Interviewer: The target is a secondary thiamine-phosphate synthase enzyme from Verrucomicrobiota, possibly just one domain of it: MRVPFNFQWGESAGRVEQSLTGIKAKIAERKVVDGRTVFVVEGIPQKQLQRALFYFRNDMLNEIELHFGDGTWDTPKYELFFDEVRRNVDSKYGIGRLLTRTRGREGEILQTLVGYQWMQGGIALRLYLFTAERDSNAKRILSLHYKEA

The starting design is an 89-residue minibinder: MSFDIEKELKKIQRNFFRFIIDPSKDEKKKVIKLIKKFVKNHDGLSRKLRKFIKRELKAAEKSKDLEEAIRLAKRIFISLLAWVEERKR

Co-folded model of the target and the binder:
């Protein structure tokens, strides 16, 4: 299993920044908390990618999060894209393991959660869709997490 | 001392969903409190996972950006989901 966008685990924050500049992506935020550096990155040319988060420990890249979506999408569209991503990962790395699938109403909020995991070559890849819906308000989080295992 | 892992994880999940749809300092505090209780009362978490959660909680508590706090709480929650699922194998 490969790290996305031709990055490698252990790359320094400086090298990652150079690569991101080379593809004309923008580091929108830089955070340093307790020895952890986080880049919030926008502008990576990937279908429906809103942002990517790059995590470093001791100046070594060890986790990437991809956040997908579109501000105009409803829940069915998020679900279609979730399935598209899942099928793409399945075709590359084999059928994913279902981690969780829940649906329930808590008060006025309809809550749904689905998550899959792929494990290969010392990498954990996890795909999640969180959906919270209440009348005219909805929050949807679709993310793909690459973590060095 | 026993701790009902699935019951407490469901409670974290419910409060996390309330936090993401109604972001506020109060909702953040509720989620953080439940995660801290989970970590304190559960002796099956590995040292590596405990350290990860404590670091993310510290960052979430310090953050003045509720969207950042949501992302950090999510990272903890999905790590707990994965840990619980691996225990079933």
């Amino acid at each position: 299993m490969r790290v996305p966008f031709n990055f490698q685990w252990g790359e320094s924050a400086g090298r990652v920044e150079q690569s991101l500049t080379g593809i004309k992506a923008k580091i929108a935020e830089r955070k340093v908390v307790d020895g952890r550096t986080v880049f919030v990155v926008e502008g990576i040319p990937q279908k429906q990618l809103q942002r990517a988060l790059f995590y470093f420990r001791n100046d070594m890249l060890n986790e990437i999060e991809l956040h997908f979506g579109d501000g105009t999408w409803d829940t069915p569209k998020y679900e279609l894209f979730f399935d598209e991503v899942r099928r793409n990962v399945d075709s590359k790395y084999g059928i994913g393991r279902l981690l969780t699938r829940t649906r329930g109403r808590e008060g006025e909020i309809l809550q749904t959660l689905v998550g899959y995991q792929w494990m290969q070559g010392g990498i954990a890849l996890r795909l999640y869709l969180f959906t919270a819906e209440r009348d005219s308000n909805a929050k949807r989080i679709l993310s793909l997490h690459y973590k060095e295992a | 001392m026993s701790f009902d892992i699935e019951k407490e994880l469901k409670k974290i999940q419910r409060n996390f969903f309330r936090f993401i749809i109604d972001p506020s300092k109060d909702e953040k505090k509720k989620v953080i409190k439940l995660i801290k209780k989970f970590v304190k009362n559960h002796d099956g978490l590995s040292r590596k996972l405990r350290k990860f959660i404590k670091r993310e909680l510290k960052a979430a508590e310090k953050s003045k950006d509720l969207e950042e706090a949501i992302r950090l709480a999510k990272r903890i929650f999905i790590s707990l989901l994965a840990w619980v699922e691996e225990r079933k194998r």

How does it sit?

Designer: Every structure and outcome here comes from prediction, with nothing measured in an experiment. The binder lays helices 1 and 4 across the target's strands. Its F16, F17, I20 and I21 cover a largely hydrophobic patch around target F130, A132 and I141. On helix 4, K74 hydrogen-bonds to target S143, and R75 forms salt bridges with target E63 and E65. Helix 3 reaches the edge near target V33 and R36.

Interviewer: What happens with R55N, E56Y and L72Y?

Designer: They bring a predicted gain and become the working design. Binder R55 sat near target R57, a like charge, whereas N55 hydrogen-bonds to target D34. Y56 gives up a salt bridge with target R36 to lie against V33 and D34, and Y72 also reaches V33, where leucine had no steady contact. Less repulsion and better cover for that valine may both help, though their shares can't be separated.

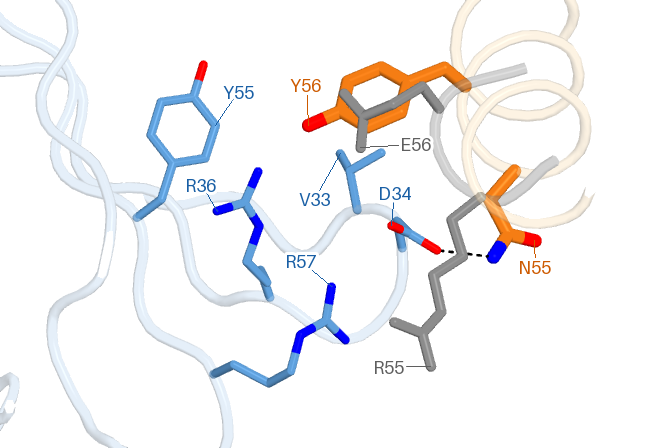
Close-up of R55N and E56Y near target V33, D34, R36 and R57, with old side chains gray, new ones orange and target residues blue. Here and below, any dashes link polar atoms that lie close in one sampled model; only those that persist from model to model count as bonds in the text.

Interviewer: And F17L, K74Q and L81Y?

Designer: The predicted loss is large, so the working design stands. F17 spanned target Q111 to L113 and F130 to A132, while leucine keeps only Q111 and F130. Q74 retains lysine's contacts without its charge. Y81 hydrogen-bonds to target T100, which leucine only grazed. Thinner coverage, the missing charge or tyrosine's bulk could each contribute.

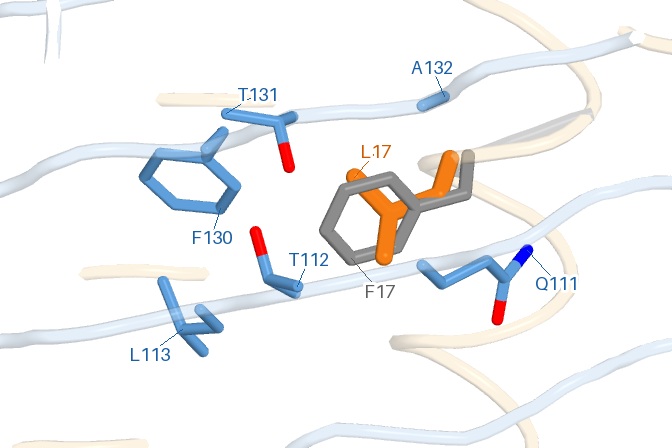
Close-up of F17L with target Q111, L113, F130 and A132.

Interviewer: How about K74N, F77Q and E85M?

Designer: That variant is a predicted loss and is set aside. The short N74 loses the hydrogen bond to target S143 and hardly reaches F130 or I141. Q77 stays beside target F130 but lets go of L113, while M85 settles against target L99. I suspect small polar groups cover the hydrophobic center less well.

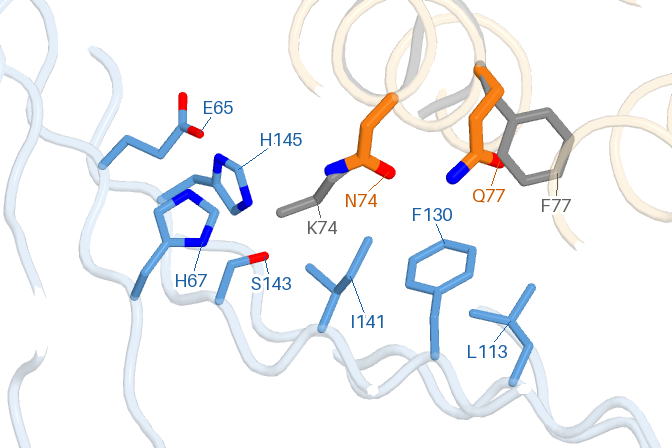
Close-up of K74N and F77Q with target L113, F130, I141 and S143.

Interviewer: What do F17A, I21L, R71H and K74Y do?

Designer: Together they give a predicted gain, and all are carried into the working design. A17 touches only target Q111 and F130, so the phenylalanine is dispensable in this combination, and its removal alone may not explain the earlier loss with leucine. L21 extends to target A138 and K139 and makes a backbone hydrogen bond with N137. H71 trades a salt bridge with target E29 for a hydrogen bond to E65. Y74 lies against target I141 and keeps the S143 hydrogen bond, which plausibly suits a ring tipped with a hydroxyl. No single change can claim the credit.

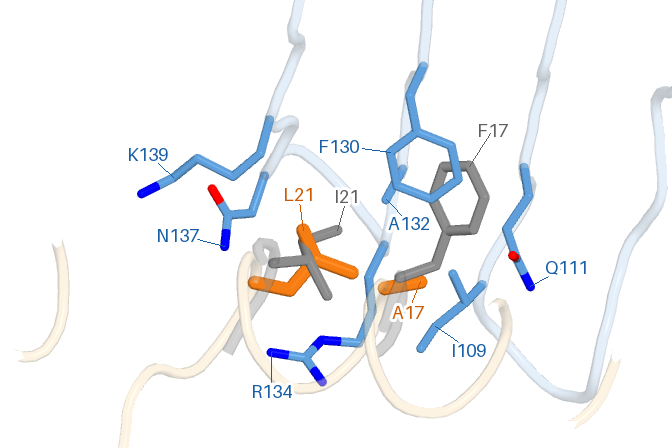
Close-up of I21L and F17A with target I109, Q111, F130, A132, N137 and K139.

Interviewer: Where do D43P, R75I, I78L and R89Q lead?

Designer: To no clear predicted difference, so they aren't kept. Loop position 43 has no steady target contact either way. I75 gives up the salt bridges with target E63 and E65, but also removes a positive charge near R36, just as Q89 does near R97. Those effects might cancel. L78 keeps target Y128 and loses H145.

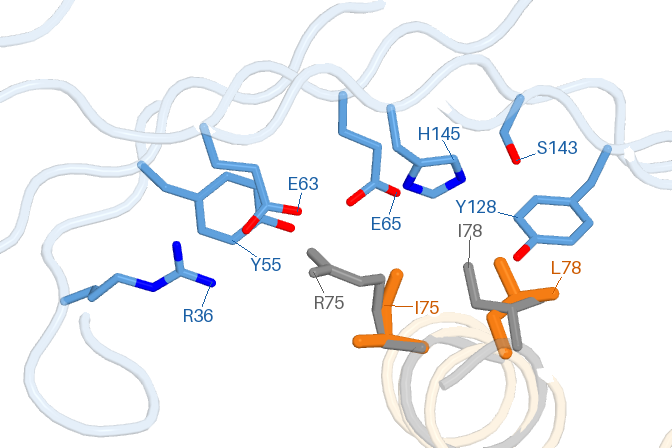
Close-up of R75I and I78L with target R36, E63, E65, Y128 and H145.

Interviewer: Suppose we take F16L, A82V, E85A and R89Q.

Designer: The prediction stays level, and so does the working design. L16 holds target F130 but not I141, and V82 meets target R126 as alanine did. A85 swaps contact with target L99 and T100 for a backbone hydrogen bond to R97, which uncharged Q89 now rests against. This end of helix 4 seems tolerant.

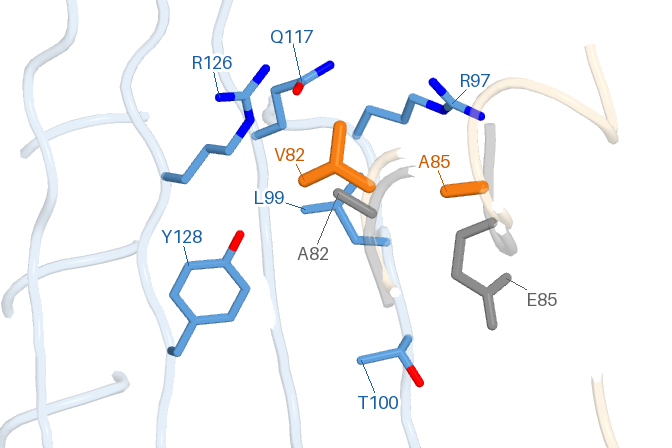
Close-up of A82V and E85A with target R97, L99, T100 and R126.

Interviewer: What about R14T, I20M and E85A?

Designer: Neither a gain nor a loss is predicted, and they are left out. T14 replaces the salt bridge to target E106 with a hydrogen bond to Q111. M20 shifts from target A132 toward I141, still covering F130 and K139, and A85 keeps target L99. These look like even trades.

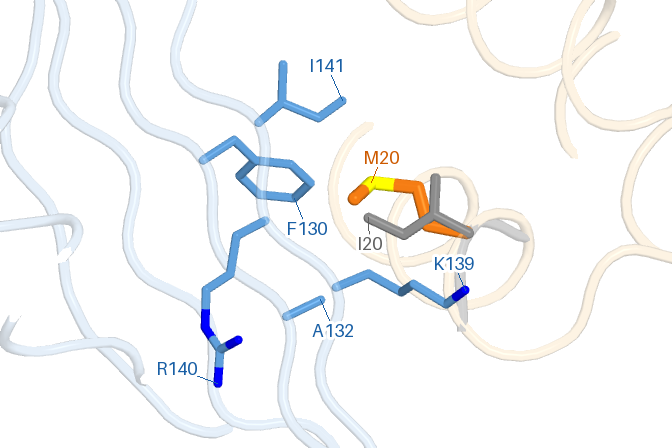
Close-up of I20M with target F130, A132, K139 and I141.

Interviewer: How do R18K, N55Q and Y72W fare?

Designer: About as well as the working design in the predictions, so it stays. K18 leans on target I109, which arginine only brushed. Q55 touches target D34 without the hydrogen bond, and W72 adds target K31 to V33. The larger ring brings no evident benefit.

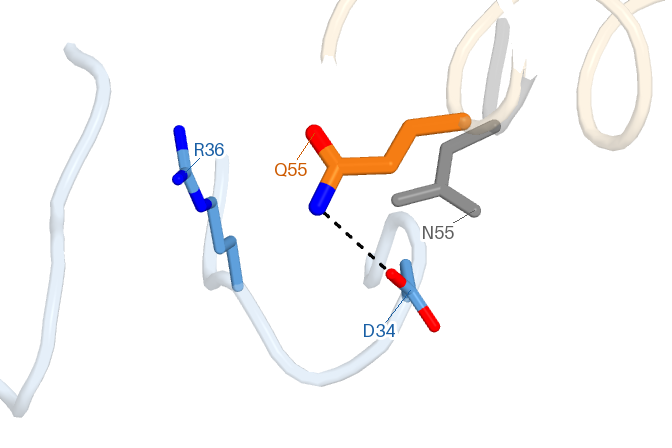
Close-up of N55Q with target D34 and R36.

Interviewer: Take I78L, E85A and E86D.

Designer: The predicted result is a draw, with nothing adopted. L78 again keeps target Y128 without H145, and A85 keeps L99 without T100. D86 forms a salt bridge with target R97, which glutamate scarcely reached. An exposed charge pair competes with water, which may limit its worth.

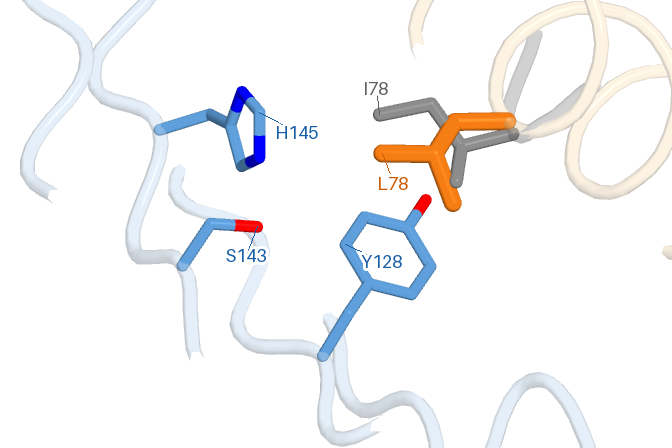
Close-up of I78L with target Y128, S143 and H145.

Interviewer: And R14T with F16L and R18E?

Designer: They leave the prediction essentially unmoved and aren't retained. T14 loses the salt bridge but still touches target E106 and hydrogen-bonds to Q111. L16 drops target I141, and E18 rests on target I109. Even reversing the charge at binder position 18 is tolerated in this company.

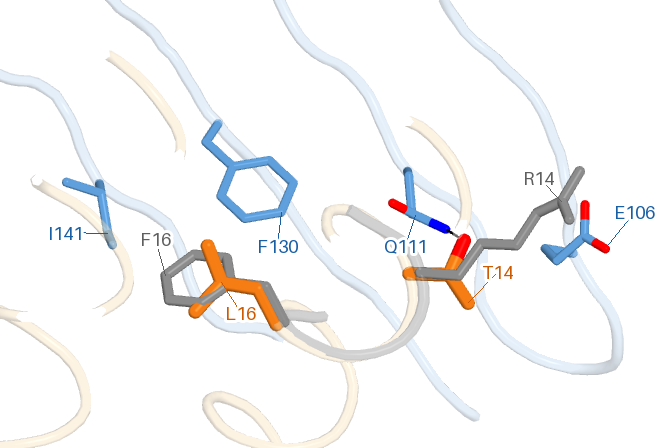
Close-up of R14T and F16L with target E106, Q111, F130 and I141.

Interviewer: What comes of K10F, R14M, I78V and E85A?

Designer: No appreciable predicted shift, so the working design continues. F10 reaches target G104, where lysine had only skimmed T102. M14 spreads over target G104, E106 and Q111 in place of the salt bridge. V78 loses target H145 but makes a backbone hydrogen bond with Y128, and A85 makes one with R97. Extra hydrophobic surface at the helix 1 edge has no visible payoff.

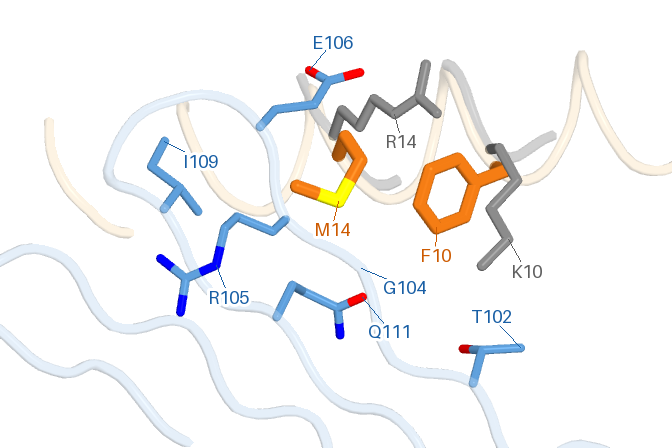
Close-up of R14M and K10F with target T102, G104, E106 and Q111.

Interviewer: How does R18E with F77L and I78L compare?

Designer: It is predicted to be on a par and isn't taken forward. E18 again meets target I109. L77 loses steady contact with the target, but L78 picks up the L113 that F77 covered, while keeping Y128. One neighbor may be standing in for the other.

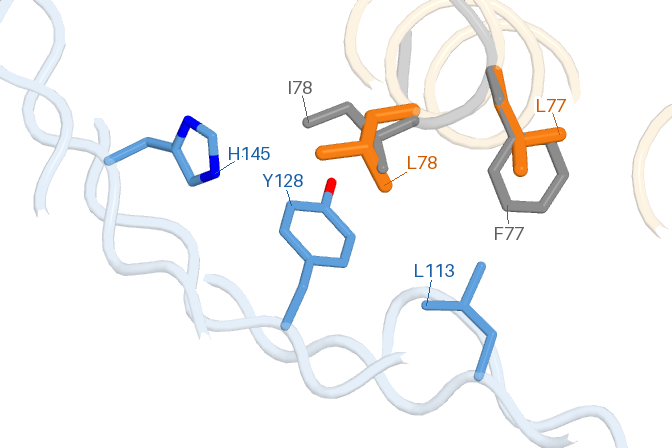
Close-up of I78L and F77L with target L113, Y128 and H145.

Interviewer: What if I20M joins I78L and E85A?

Designer: That makes little predicted difference, and the working design holds. M20 leaves target A132 and stretches along K139, R140 and I141, still touching F130. L78 and A85 keep target Y128 and L99 respectively, but lose H145 and T100. The patch under binder position 20 seems to accept either hydrophobic shape.

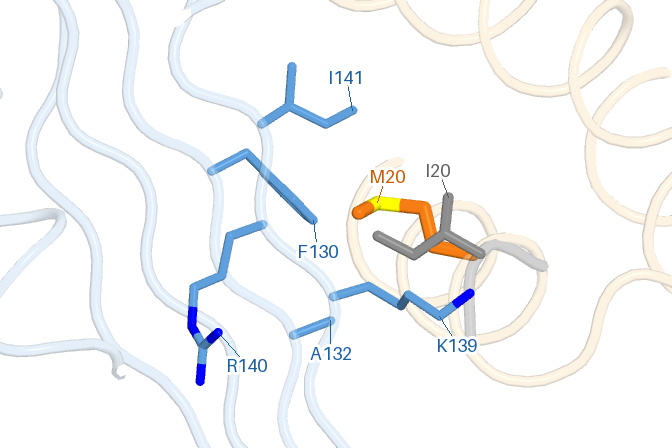
Close-up of I20M with target F130, A132, K139, R140 and I141.

Interviewer: Consider R14V, Y56D, I78V and A82V.

Designer: The predictions show a tie, so these are passed over. D56 exchanges contact with target V33 and D34 for a salt bridge with R36, while binder N55 loses D34 and binder K58 pairs with it. The valines at 14, 78 and 82 keep target E106, Y128 and R126 respectively, though the E106 salt bridge and H145 contact go. The helix 3 edge apparently accepts charge pairing as well as a ring.

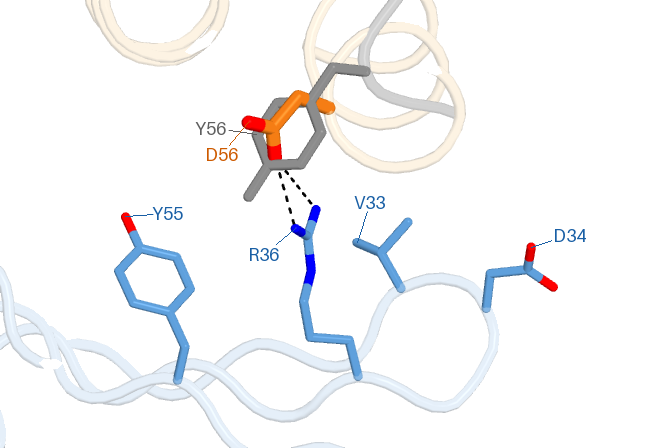
Close-up of Y56D with target V33, D34 and R36.

Interviewer: What about R18N, D22Q and R75N?

Designer: Again the predicted outcome is flat, and none is kept. N18 and Q22 hydrogen-bond to target R134, where their predecessors had little target contact. N75 hydrogen-bonds to target E65, giving up arginine's salt bridges and Y55 hydrogen bond along with its repulsion from R36. As with isoleucine there, those salt bridges appear replaceable.

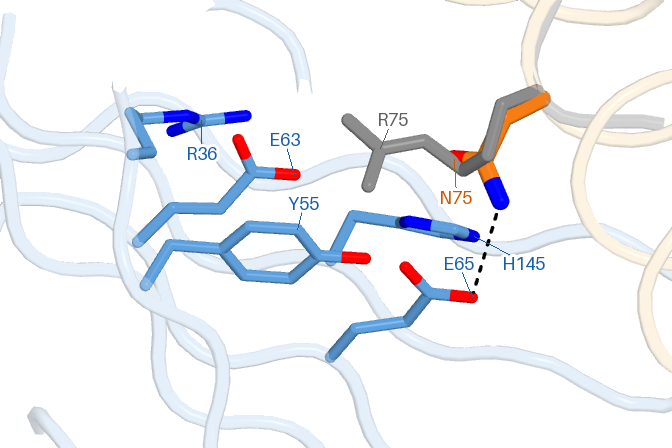
Close-up of R75N with target R36, Y55, E63 and E65.

Interviewer: And N55K, Y56F and E85Y?

Designer: No real gain or loss is predicted, so they stay out. K55 touches target D34 without asparagine's hydrogen bond. F56 covers target V33 and D34 as tyrosine did, suggesting the hydroxyl matters little. Y85 keeps target L99 and T100 and adds a backbone hydrogen bond to R97. The contacts don't explain why that addition yields nothing.

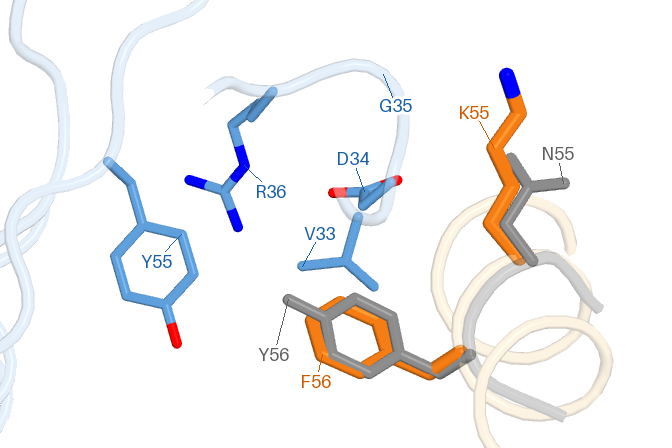
Close-up of Y56F and N55K with target V33, D34 and R36.

Interviewer: Which design comes out best overall?

Designer: The one carrying F17A, I21L, R55N, E56Y, R71H, L72Y and K74Y. It is a predicted gain over the start, with a confidently modelled interface: MSFDIEKELKKIQRNFARFILDPSKDEKKKVIKLIKKFVKNHDGLSRKLRKFIKNYLKAAEKSKDLEEAIHYAYRIFISLLAWVEERKR

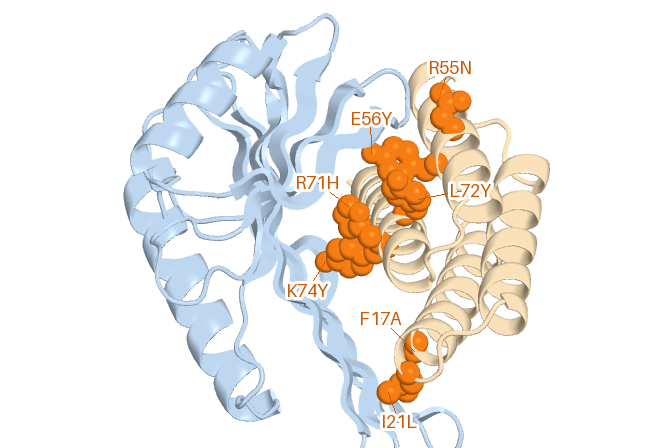
The whole final complex, with the target pale blue, the binder pale orange and side chains that differ from the start as orange spheres.

Interviewer: So what does this target want from a binder?

Designer: The predictions favor hydrophobic cover for target F130, A132, I141, L113 and Y128, supplied by binder positions 16, 20, 21, 77, 78 and 81, with some freedom of shape at 16, 20, 77 and 78. They favor leucine at 21 and tyrosine at 74, which bonds to target S143, together with alanine at 17 and histidine at 71, facing target E65. Near target V33 and D34, they favor rings at 56 and 72 with asparagine at 55, although alternatives there do about as well. Binder positions 14, 18, 75 and 85 accept varied chemistry.

The combinations to avoid put glutamine or asparagine at 74, alongside either L17 and Y81 or Q77 and M85. Since every change came in a group, these preferences are inferences, and extra contacts at the rim alone are not expected to improve binding.